Q: A tyrosine on one strand of the target lies beneath two loops of a nanobody. The target is a DUF4377 domain-containing protein from Xanthocytophaga, possibly just one domain of it.

Target sequence: MKIKIVTIVALALYLCGCKKEEKQPEYGCDSPVLSTVRDVPGVLYYNKANNNISLVTQAGSIFGFYQVCNPEYEQFEQLNYKTQDSIPVLFDGQLKASEPQMSPAVYTYYTITILSISKR

Starting nanobody: EVQLVESGGGLVQPGGSLRLSCVGSGRISSIVFSGWYRQAPGQEPEFLARIYSNGDTEYADSVKGRFTISRDLAKSTVYLQMDYLKPEDTAVYYCNALYSDSEEIAWGQGTQVTVSS

Computed backbone of the complex, before any changes:
Amino acid sequence: MKIKIVTIVALALYLCGCKKEEKQPEYGCDSPVLSTVRDVPGVLYYNKANNNISLVTQAGSIFGFYQVCNPEYEQFEQLNYKTQDSIPVLFDGQLKASEPQMSPAVYTYYTITILSISKR
Amino acid sequence: EVQLVESGGGLVQPGGSLRLSCVGSGRISSIVFSGWYRQAPGQEPEFLARIYSNGDTEYADSVKGRFTISRDLAKSTVYLQMDYLKPEDTAVYYCNALYSDSEEIAWGQGTQVTVSS
């Protein structure tokens, strides 16, 4: 932490009175909600690279990749996703930032807390 | 690293047929979906067809009824059967696939289809 970091942290501490804010990550499922999306068409699949539920969307030539934050949500079990490798879905969710990735500009990456999901 | 190779393009007369092939080097059990796209000069890329891991298919309205996507899992190959071809079908055709053991969509290098008398 350098002088400019201390200055920014000191201003933040002045405004909020905080000293240990390590529970507010910039990325992932515990990070702030960026926006809420609704009725998004996509594909649900099990991502073997991450051992996690993932969604992929396509809008024109842009692909969106979403790592699911709440895999225990009961609507996932009703889709039986582990016995089907991919499921076309409509979903609602709260978008959150994902870890920065070096990727083509045609890919977008998020984490998402799913609010509703159904087979389409 | 997964590689996809398209083949089967060429010159064909209006009303003719072609069958494109897309051979993949990735693990078949890891495919989430495979698909076909085309791009004509000066145009945006156009989605044509997709086949999901369970065998379900999806088509763009512009090609429904004329194009058929299929696969041969033993050969790690996805096909696009194109019937009743029109001059407006002239484009470079690309296949892609999403593999569940990566977060990146693999693309082929494309194969030219030219429909002209």
């Amino acid at each position: 932490m350098k002088i400019k970091i201390v200055t920014i942290v000191a201003l933040a501490l002045y405004l909020c009175g905080c000293k240990k804010e390590e529970k507010q990550p910039e990325y992932g499922c515990d990070s702030p909600v960026l926006s809420t999306v609704r009725d998004v068409p996509g594909v649900l699949y099990y991502n073997k690279a991450n051992n996690n539920i993932s969604l992929v969307t396509q809008a024109g030539s842009i692909f969106g990749f979403y790592q699911v934050c709440n895999p225990e949500y009961e609507q996932f079990e009703q889709l039986n996703y582990k016995t089907q490798d991919s499921i076309p879905v409509l979903f609602d969710g709260q978008l959150k930032a994902s870890e920065p990735q070096m990727s083509p500009a045609v890919y977008t990456y998020y984490t998402i807390t799913i609010l509703s999901i159904s087979k389409r | 690293e997964v590689q996809l190779v398209e083949s089967g393009g060429g010159l064909v007369q209006p009303g003719g047929s072609l069958r494109l092939s897309c051979v993949g080097s990735g693990r078949i059990s890891s495919i989430v979906f495979s698909g076909w796209y085309r791009q004509a000069p000066g145009q945006e890329p156009e989605f044509l067809a997709r086949i999901y891991s369970n065998g379900d298919t999806e088509y763009a309205d512009s090609v429904k009824g004329r194009f058929t996507i299929s696969r041969d899992l033993a050969k790690s190959t996805v096909y696009l059967q194109m019937d009743y071809l029109k001059p407006e079908d002239t484009a470079v055709y690309y296949c892609n696939a999403l593999y569940s053991d990566s977060e990146e969509i693999a693309w082929g290098q494309g194969t030219q289809v030219t429909v002209s008398s």

How do they fit together?

A: Every structure and binding effect here is a computed prediction and may be mistaken. Numbering runs sequentially along each chain, without an antibody scheme. That tyrosine, target Tyr45, meets the binder's Val32 in CDR1 and Leu98 in CDR3. CDR2 lies along the target loop containing Ser86, while binder Tyr37 and Arg50 hydrogen-bond to target Gln58. Each variant is compared with the incumbent, the best design so far.

Q: What happens with Y52G in CDR2 and S100D in CDR3?

A: Predicted affinity decreases. Binder Tyr52 rests against target Val43 and Pro88, contacts that glycine loses. Asp100 reaches target Ala49 and Asn50, where serine only brushes the surface, but the whole pose shifts. Losing the ring plausibly costs more than those contacts repay.

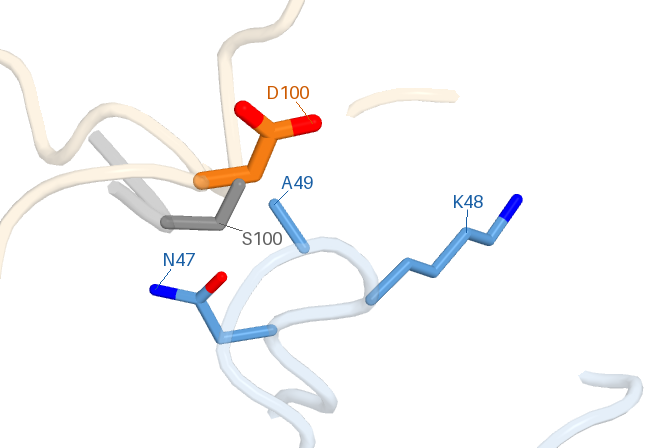
S100D near target Asn47, Lys48 and Ala49, with the old binder laid onto the new pose, the old side chain gray, the new orange and target residues blue. Here and below, any dashes link polar atoms that lie close in one sampled model; the text counts only contacts that most of the models share.

Q: And S100F with E103S, both in CDR3?

A: This variant comes out behind in the prediction. Phe100 settles against target Tyr45, Lys48, Gln84 and Asp85, and forms a backbone hydrogen bond with Lys48. Ser103 bonds to target Asn47 and Tyr109. Both original residues make only glancing contact, so the contacts don't explain the loss.

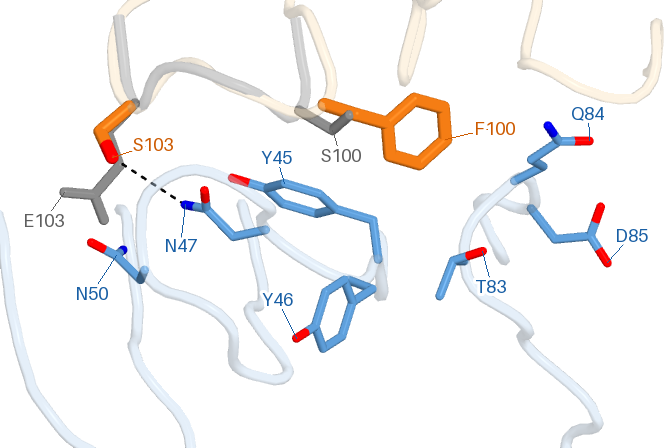
S100F and E103S with target Tyr45, Asn47, Gln84 and Asp85.

Q: What about V32N in CDR1 with E104I in CDR3?

A: The modelled interaction gets much weaker, and the binder cannot be placed reliably. Its Val32 normally lies against target Tyr45, with its backbone bonded to target Ser86, while its Glu104 only grazes target Tyr107. Polar asparagine may suit an aromatic neighbor poorly, though either swap could be responsible.

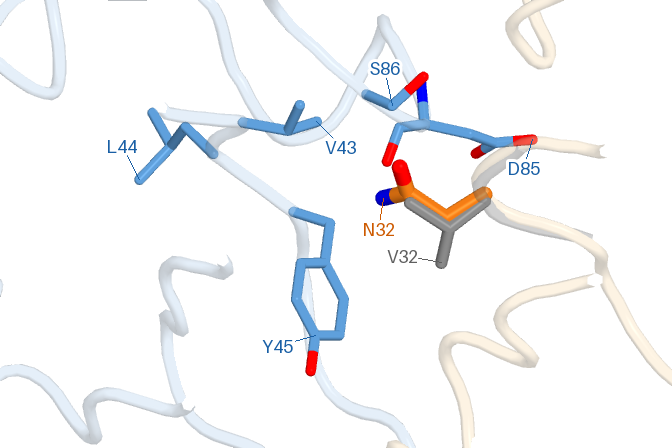
V32N laid onto the earlier pose, beside target Val43, Tyr45 and Ser86.

Q: How do Y52F and S53R fare in CDR2?

A: They are predicted to be strongly deleterious, leaving the pose uncertain. Phenylalanine keeps the ring that meets target Val43 and Pro88 but lacks the hydroxyl. Binder Ser53 sits against target Asp85 and hydrogen-bonds to Ser86, so a long arginine may not fit.

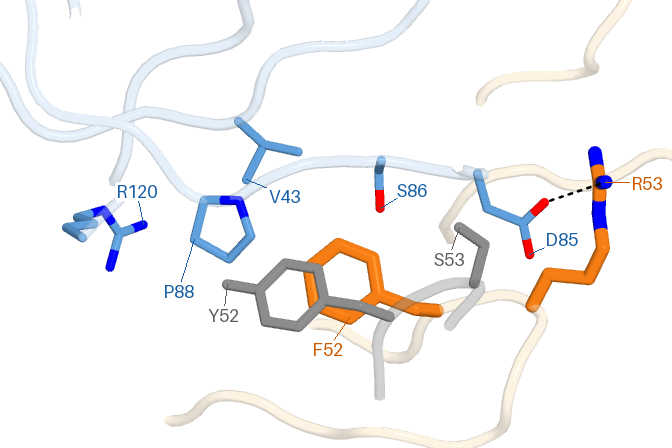
Y52F and S53R with target Val43, Asp85, Ser86 and Pro88.

Q: Suppose CDR3 takes E103N and I105W.

A: Predicted affinity decreases sharply, with no dependable pose. Binder Glu103 is only lightly engaged, but Ile105 nestles among target Phe63, Phe65 and Tyr107. Tryptophan could be too large for that aromatic cluster.

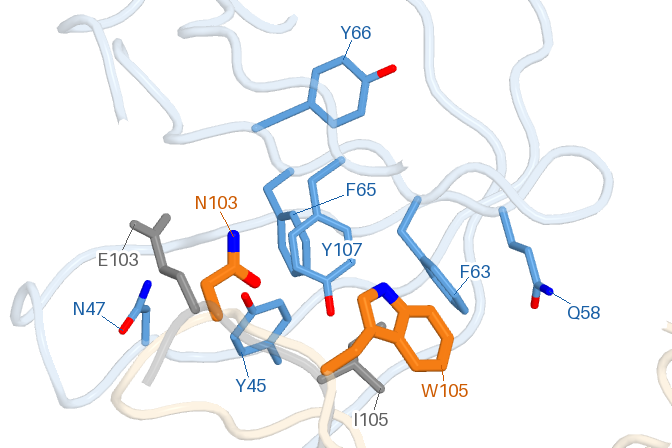
I105W and E103N laid onto the earlier pose, near target Asn47, Phe63, Phe65 and Tyr107.

Q: What do S30Y and V32Q do to CDR1?

A: They are predicted to diminish binding greatly, and no clear arrangement emerges. Binder Ser30 has no lasting target contact to lose. Glutamine, like asparagine earlier, puts an amide where valine meets target Tyr45, which suggests a nonpolar preference, although neither swap is tested alone.

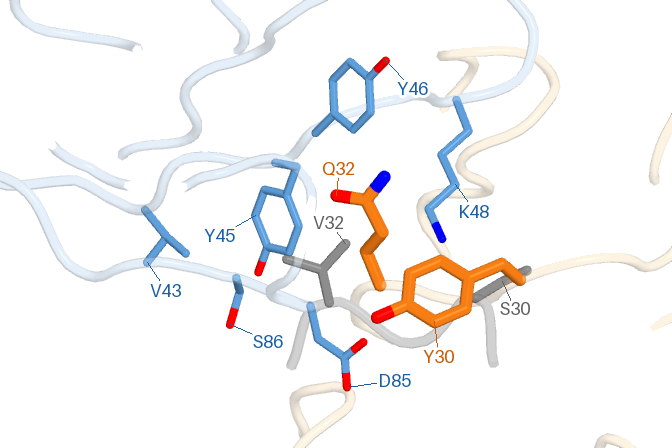
V32Q and S30Y with target Val43, Tyr45, Asp85 and Ser86.

Q: And F33I in CDR1 with D101K in CDR3?

A: The pair comes out far behind in the prediction, without a trustworthy pose. Binder Phe33 covers target Val56, and isoleucine may not reproduce its broad face. Binder Asp101 just skims target Ala49, but a positive charge there might be unwelcome near target Lys48.

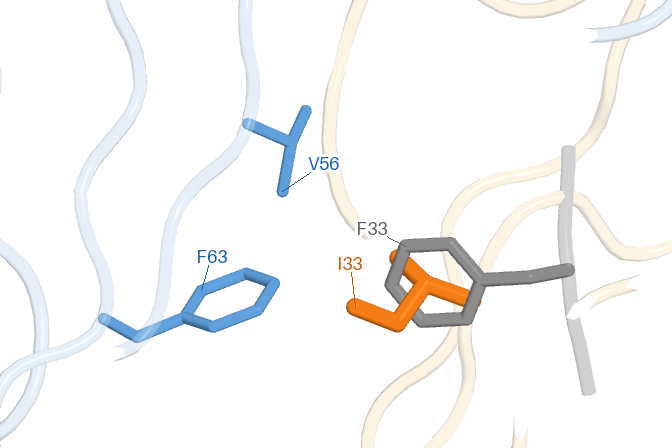
F33I beside target Val56 and Phe63.

Q: How about S30F with S100D?

A: The modelled interaction gets far weaker and its geometry is unresolved. Neither binder serine does much in the incumbent: Ser30 has no stable contact, and Ser100 brushes target Tyr45 through Lys48. The old contacts offer no explanation.

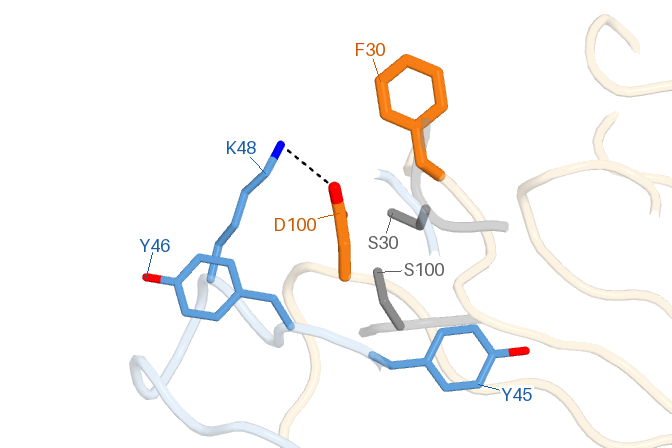
S100D and S30F with target Tyr45, Tyr46 and Lys48.

Q: What is the effect of S53T and E58R in CDR2?

A: Predicted affinity decreases steeply, and the placement is unreliable. Threonine keeps a hydroxyl like the one bonded to target Ser86, but its added methyl may crowd the loop. Binder Glu58 lies at the edge of target Arg120, so arginine there could also bring repulsion.

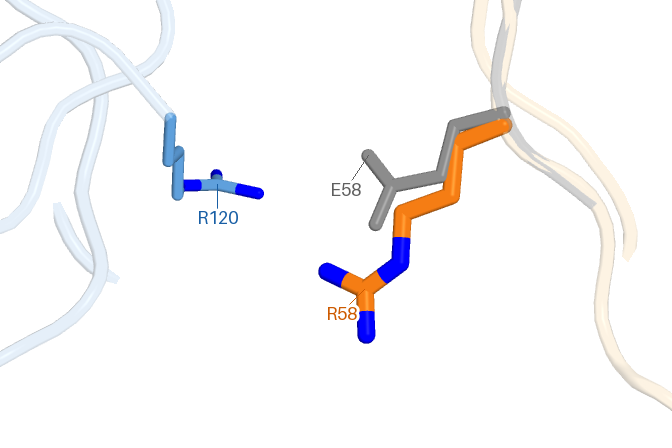
E58R laid onto the earlier pose, next to target Arg120.

Q: And S53Q with I105Y?

A: That combination is predicted to be highly deleterious, with no settled pose. Both binder side chains grow, one against target Asp85 and Ser86, the other among target Phe63, Phe65 and Tyr107. Crowding would fit the earlier results at both positions.

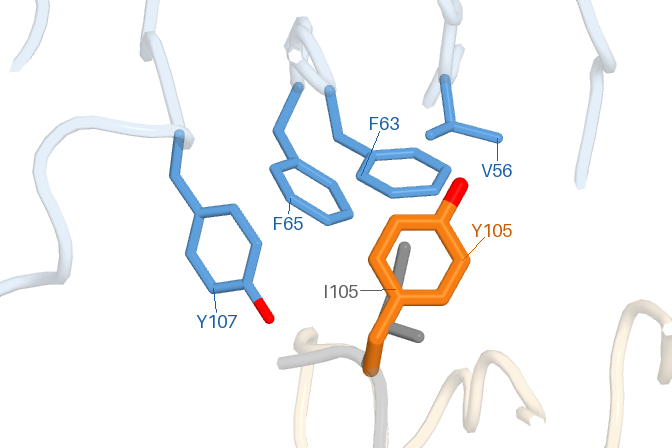
I105Y laid onto the earlier pose, among target Val56, Phe63, Phe65 and Tyr107.

Q: What if S100D is paired with E104R?

A: It comes out far behind in the prediction, and the binder's position is in doubt. Its Ser100 and Glu104 only graze the target, near Lys48 and Tyr107 respectively, so lost contacts say little. Asp100 has now appeared in several losing variants, always with another swap.

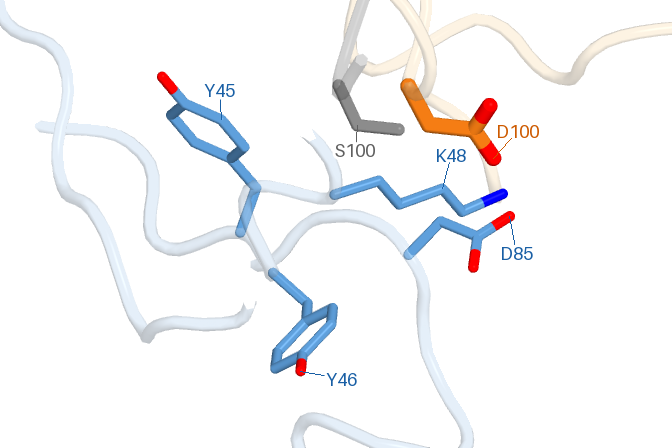
S100D laid onto the earlier pose, near target Tyr45, Lys48 and Asp85.

Q: How does Y52F do alongside S100K?

A: The pair is predicted to diminish binding severely, again without a reliable pose. Phe52 could still cover target Val43 and Pro88, so perhaps the hydroxyl matters. Alternatively, binder Lys100 may be repelled by target Lys48.

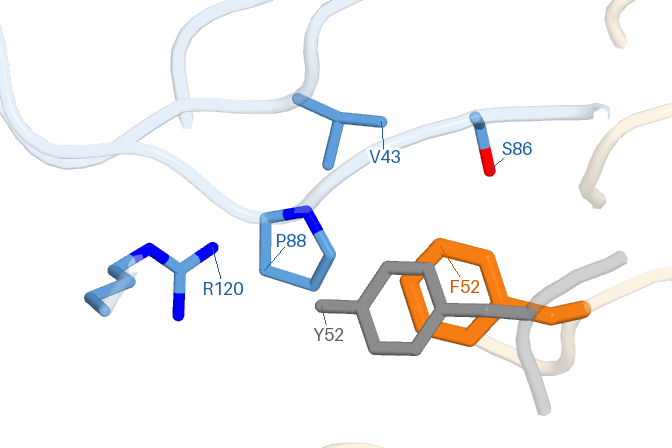
Y52F with target Val43, Ser86, Pro88 and Arg120.

Q: What about S100P and S102E in CDR3?

A: Predicted affinity increases, and this variant becomes the incumbent. Pro100 leans on target Lys48 and forms a backbone hydrogen bond with it. Position 102 stays out of steady contact. Binder Glu103 gains bonds to target Asn47 and Tyr109, while Ile105 loses target Phe65. Since Phe100 makes similar bonding to Lys48 in a losing variant, the benefit may instead come from proline stiffening the loop, or from Glu102.

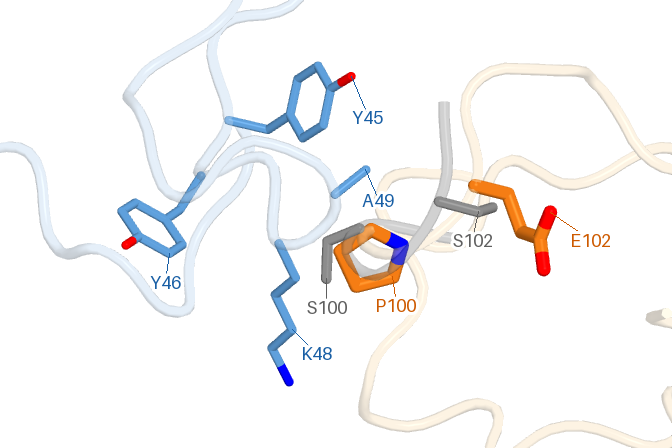
S100P and S102E with target Tyr45, Tyr46, Lys48 and Ala49.

Q: With those swaps carried forward, what do L98I and E103K do?

A: The modelled interaction gets much weaker, and no convincing pose remains. Binder Leu98 bridges target Tyr45, Val56 and Phe65, and isoleucine's different branching may spoil that fit. Lysine also reverses the charge of Glu103 and cannot accept a hydrogen bond from target Asn47.

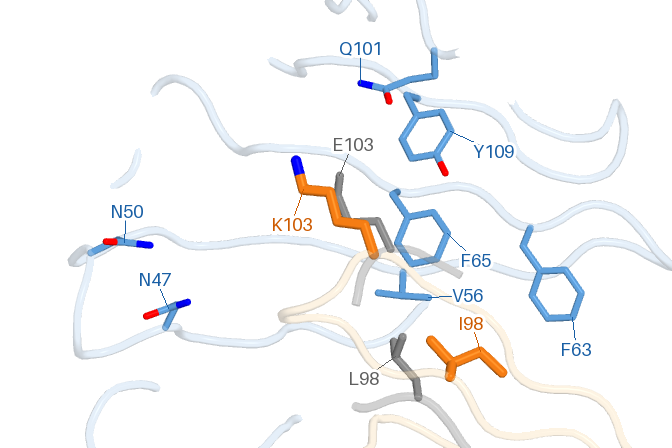
E103K and L98I with target Asn47, Val56, Phe65 and Tyr109.

Q: And N54S in CDR2 with D101G in CDR3?

A: They are predicted to be very deleterious, with the pose undetermined. Binder Asn54 lightly touches target Asp85 and Ser86, and Asp101 does the same at target Lys48 and Ala49. Such faint contacts don't account for it, though glycine might loosen CDR3.

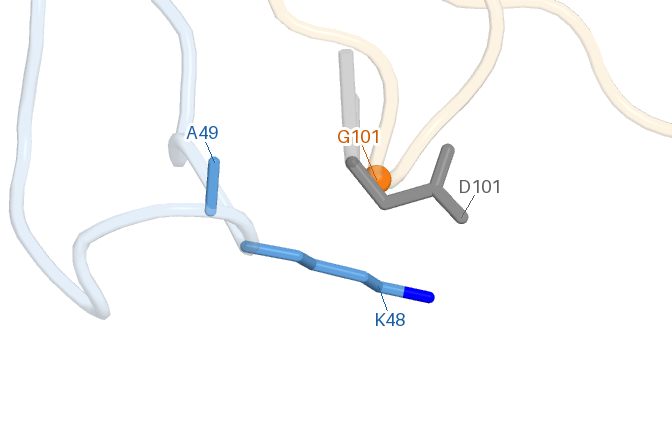
D101G laid onto the earlier pose, beside target Lys48 and Ala49.

Q: What happens with S34A in CDR1 and S53G in CDR2?

A: They are predicted to boost binding greatly, giving a new incumbent. Position 34 has no steady target contact before or after. Gly53 gives up serine's side-chain bonds to target Ser86 but keeps the backbone bond.

Around them, the binder's Ser30 gains target Asp85, its Val32 gains Val43, and its Phe33 trades Val43 for Phe63. Its Tyr37 stops pressing against target Gln58, and its Glu103 loses the bond to target Asn47. Every larger residue tried at 53 belongs to a losing variant, so glycine may let the loops sit closer, though Ala34 could contribute from within the binder.

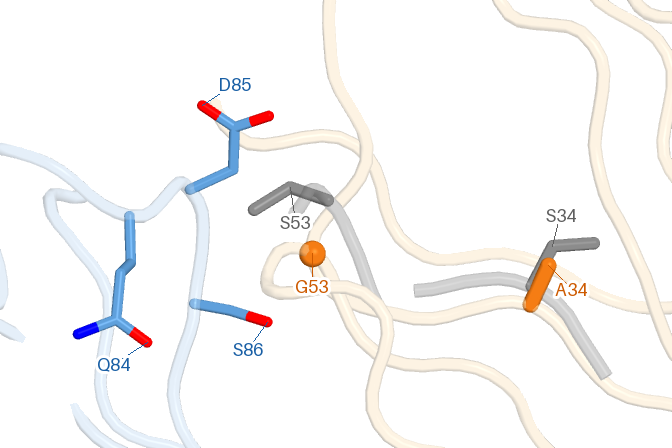
S53G and S34A with target Gln84, Asp85 and Ser86.

Q: From there, how do I31H and F33L in CDR1 fare?

A: Predicted affinity decreases drastically, and the pose becomes uncertain. Binder Ile31 only skims target Asp85 and Ser86, but Phe33 now spans target Val56 and Phe63. Leucine, like isoleucine before it, may be a poor substitute for the ring.

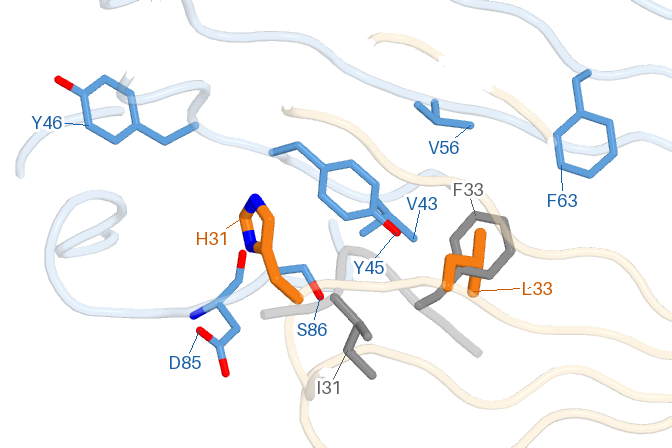
F33L and I31H with target Val56, Phe63, Asp85 and Ser86.

Q: And N54Y with D56S in CDR2?

A: This variant comes out far behind in the prediction. Binder Asn54 now hydrogen-bonds to target Gln84 and pairs backbones with Ser86, whereas tyrosine merely brushes Ser86. Ser56 loses aspartate's contact with target Pro88 and its salt bridge to target Lys119. Binder Ile105 regains target Phe65, but Val32 loses target Val43 and Tyr52 loses a bond to target Arg120. Dismantling this polar network probably explains the drop.

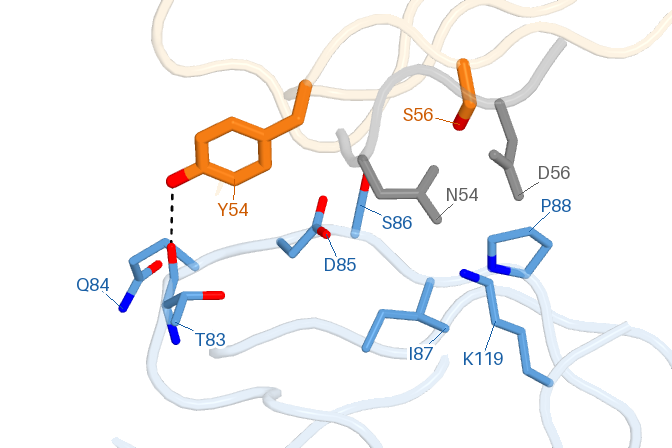
N54Y and D56S with target Gln84, Ser86, Pro88 and Lys119.

Q: Which design is best overall?

A: The one carrying S34A, S53G, S100P and S102E. It comes out far ahead of the start in the prediction, with a confidently modelled interface.

Its sequence is: EVQLVESGGGLVQPGGSLRLSCVGSGRISSIVFAGWYRQAPGQEPEFLARIYGNGDTEYADSVKGRFTISRDLAKSTVYLQMDYLKPEDTAVYYCNALYPDEEEIAWGQGTQVTVSS

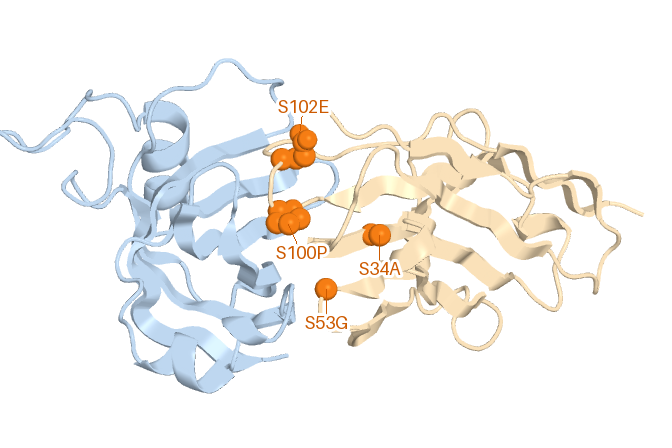
The final complex, with the target pale blue, the binder pale orange and side chains that differ from the start as orange spheres.

Q: So what does this target want from a binder?

A: The predictions favor well-fitted hydrophobic side chains over the target's strands: binder Val32 on Val43 and Tyr45, Phe33 on Val56 and Phe63, Leu98 on Tyr45, Val56 and Phe65, and Ile105 on Phe63 and Tyr107. Framework Trp107 also covers target Phe63.

In CDR2, they favor Tyr52 against target Pro88 and Arg120, Gly53 and Asn54 bonded to target Ser86, and acidic residues at 56 and 58 forming salt bridges with target Lys119 and Arg120. Binder Tyr37 and Arg50 bond to target Gln58, and Pro100 suits the loop at target Lys48.

They disfavor amides at binder position 32, losing the ring at 33 or the tyrosine at 52, bulk at 53, aromatics at 105, and added positive charge in CDR3 or at 58. Because every swap comes paired with another, each single-position preference remains an inference.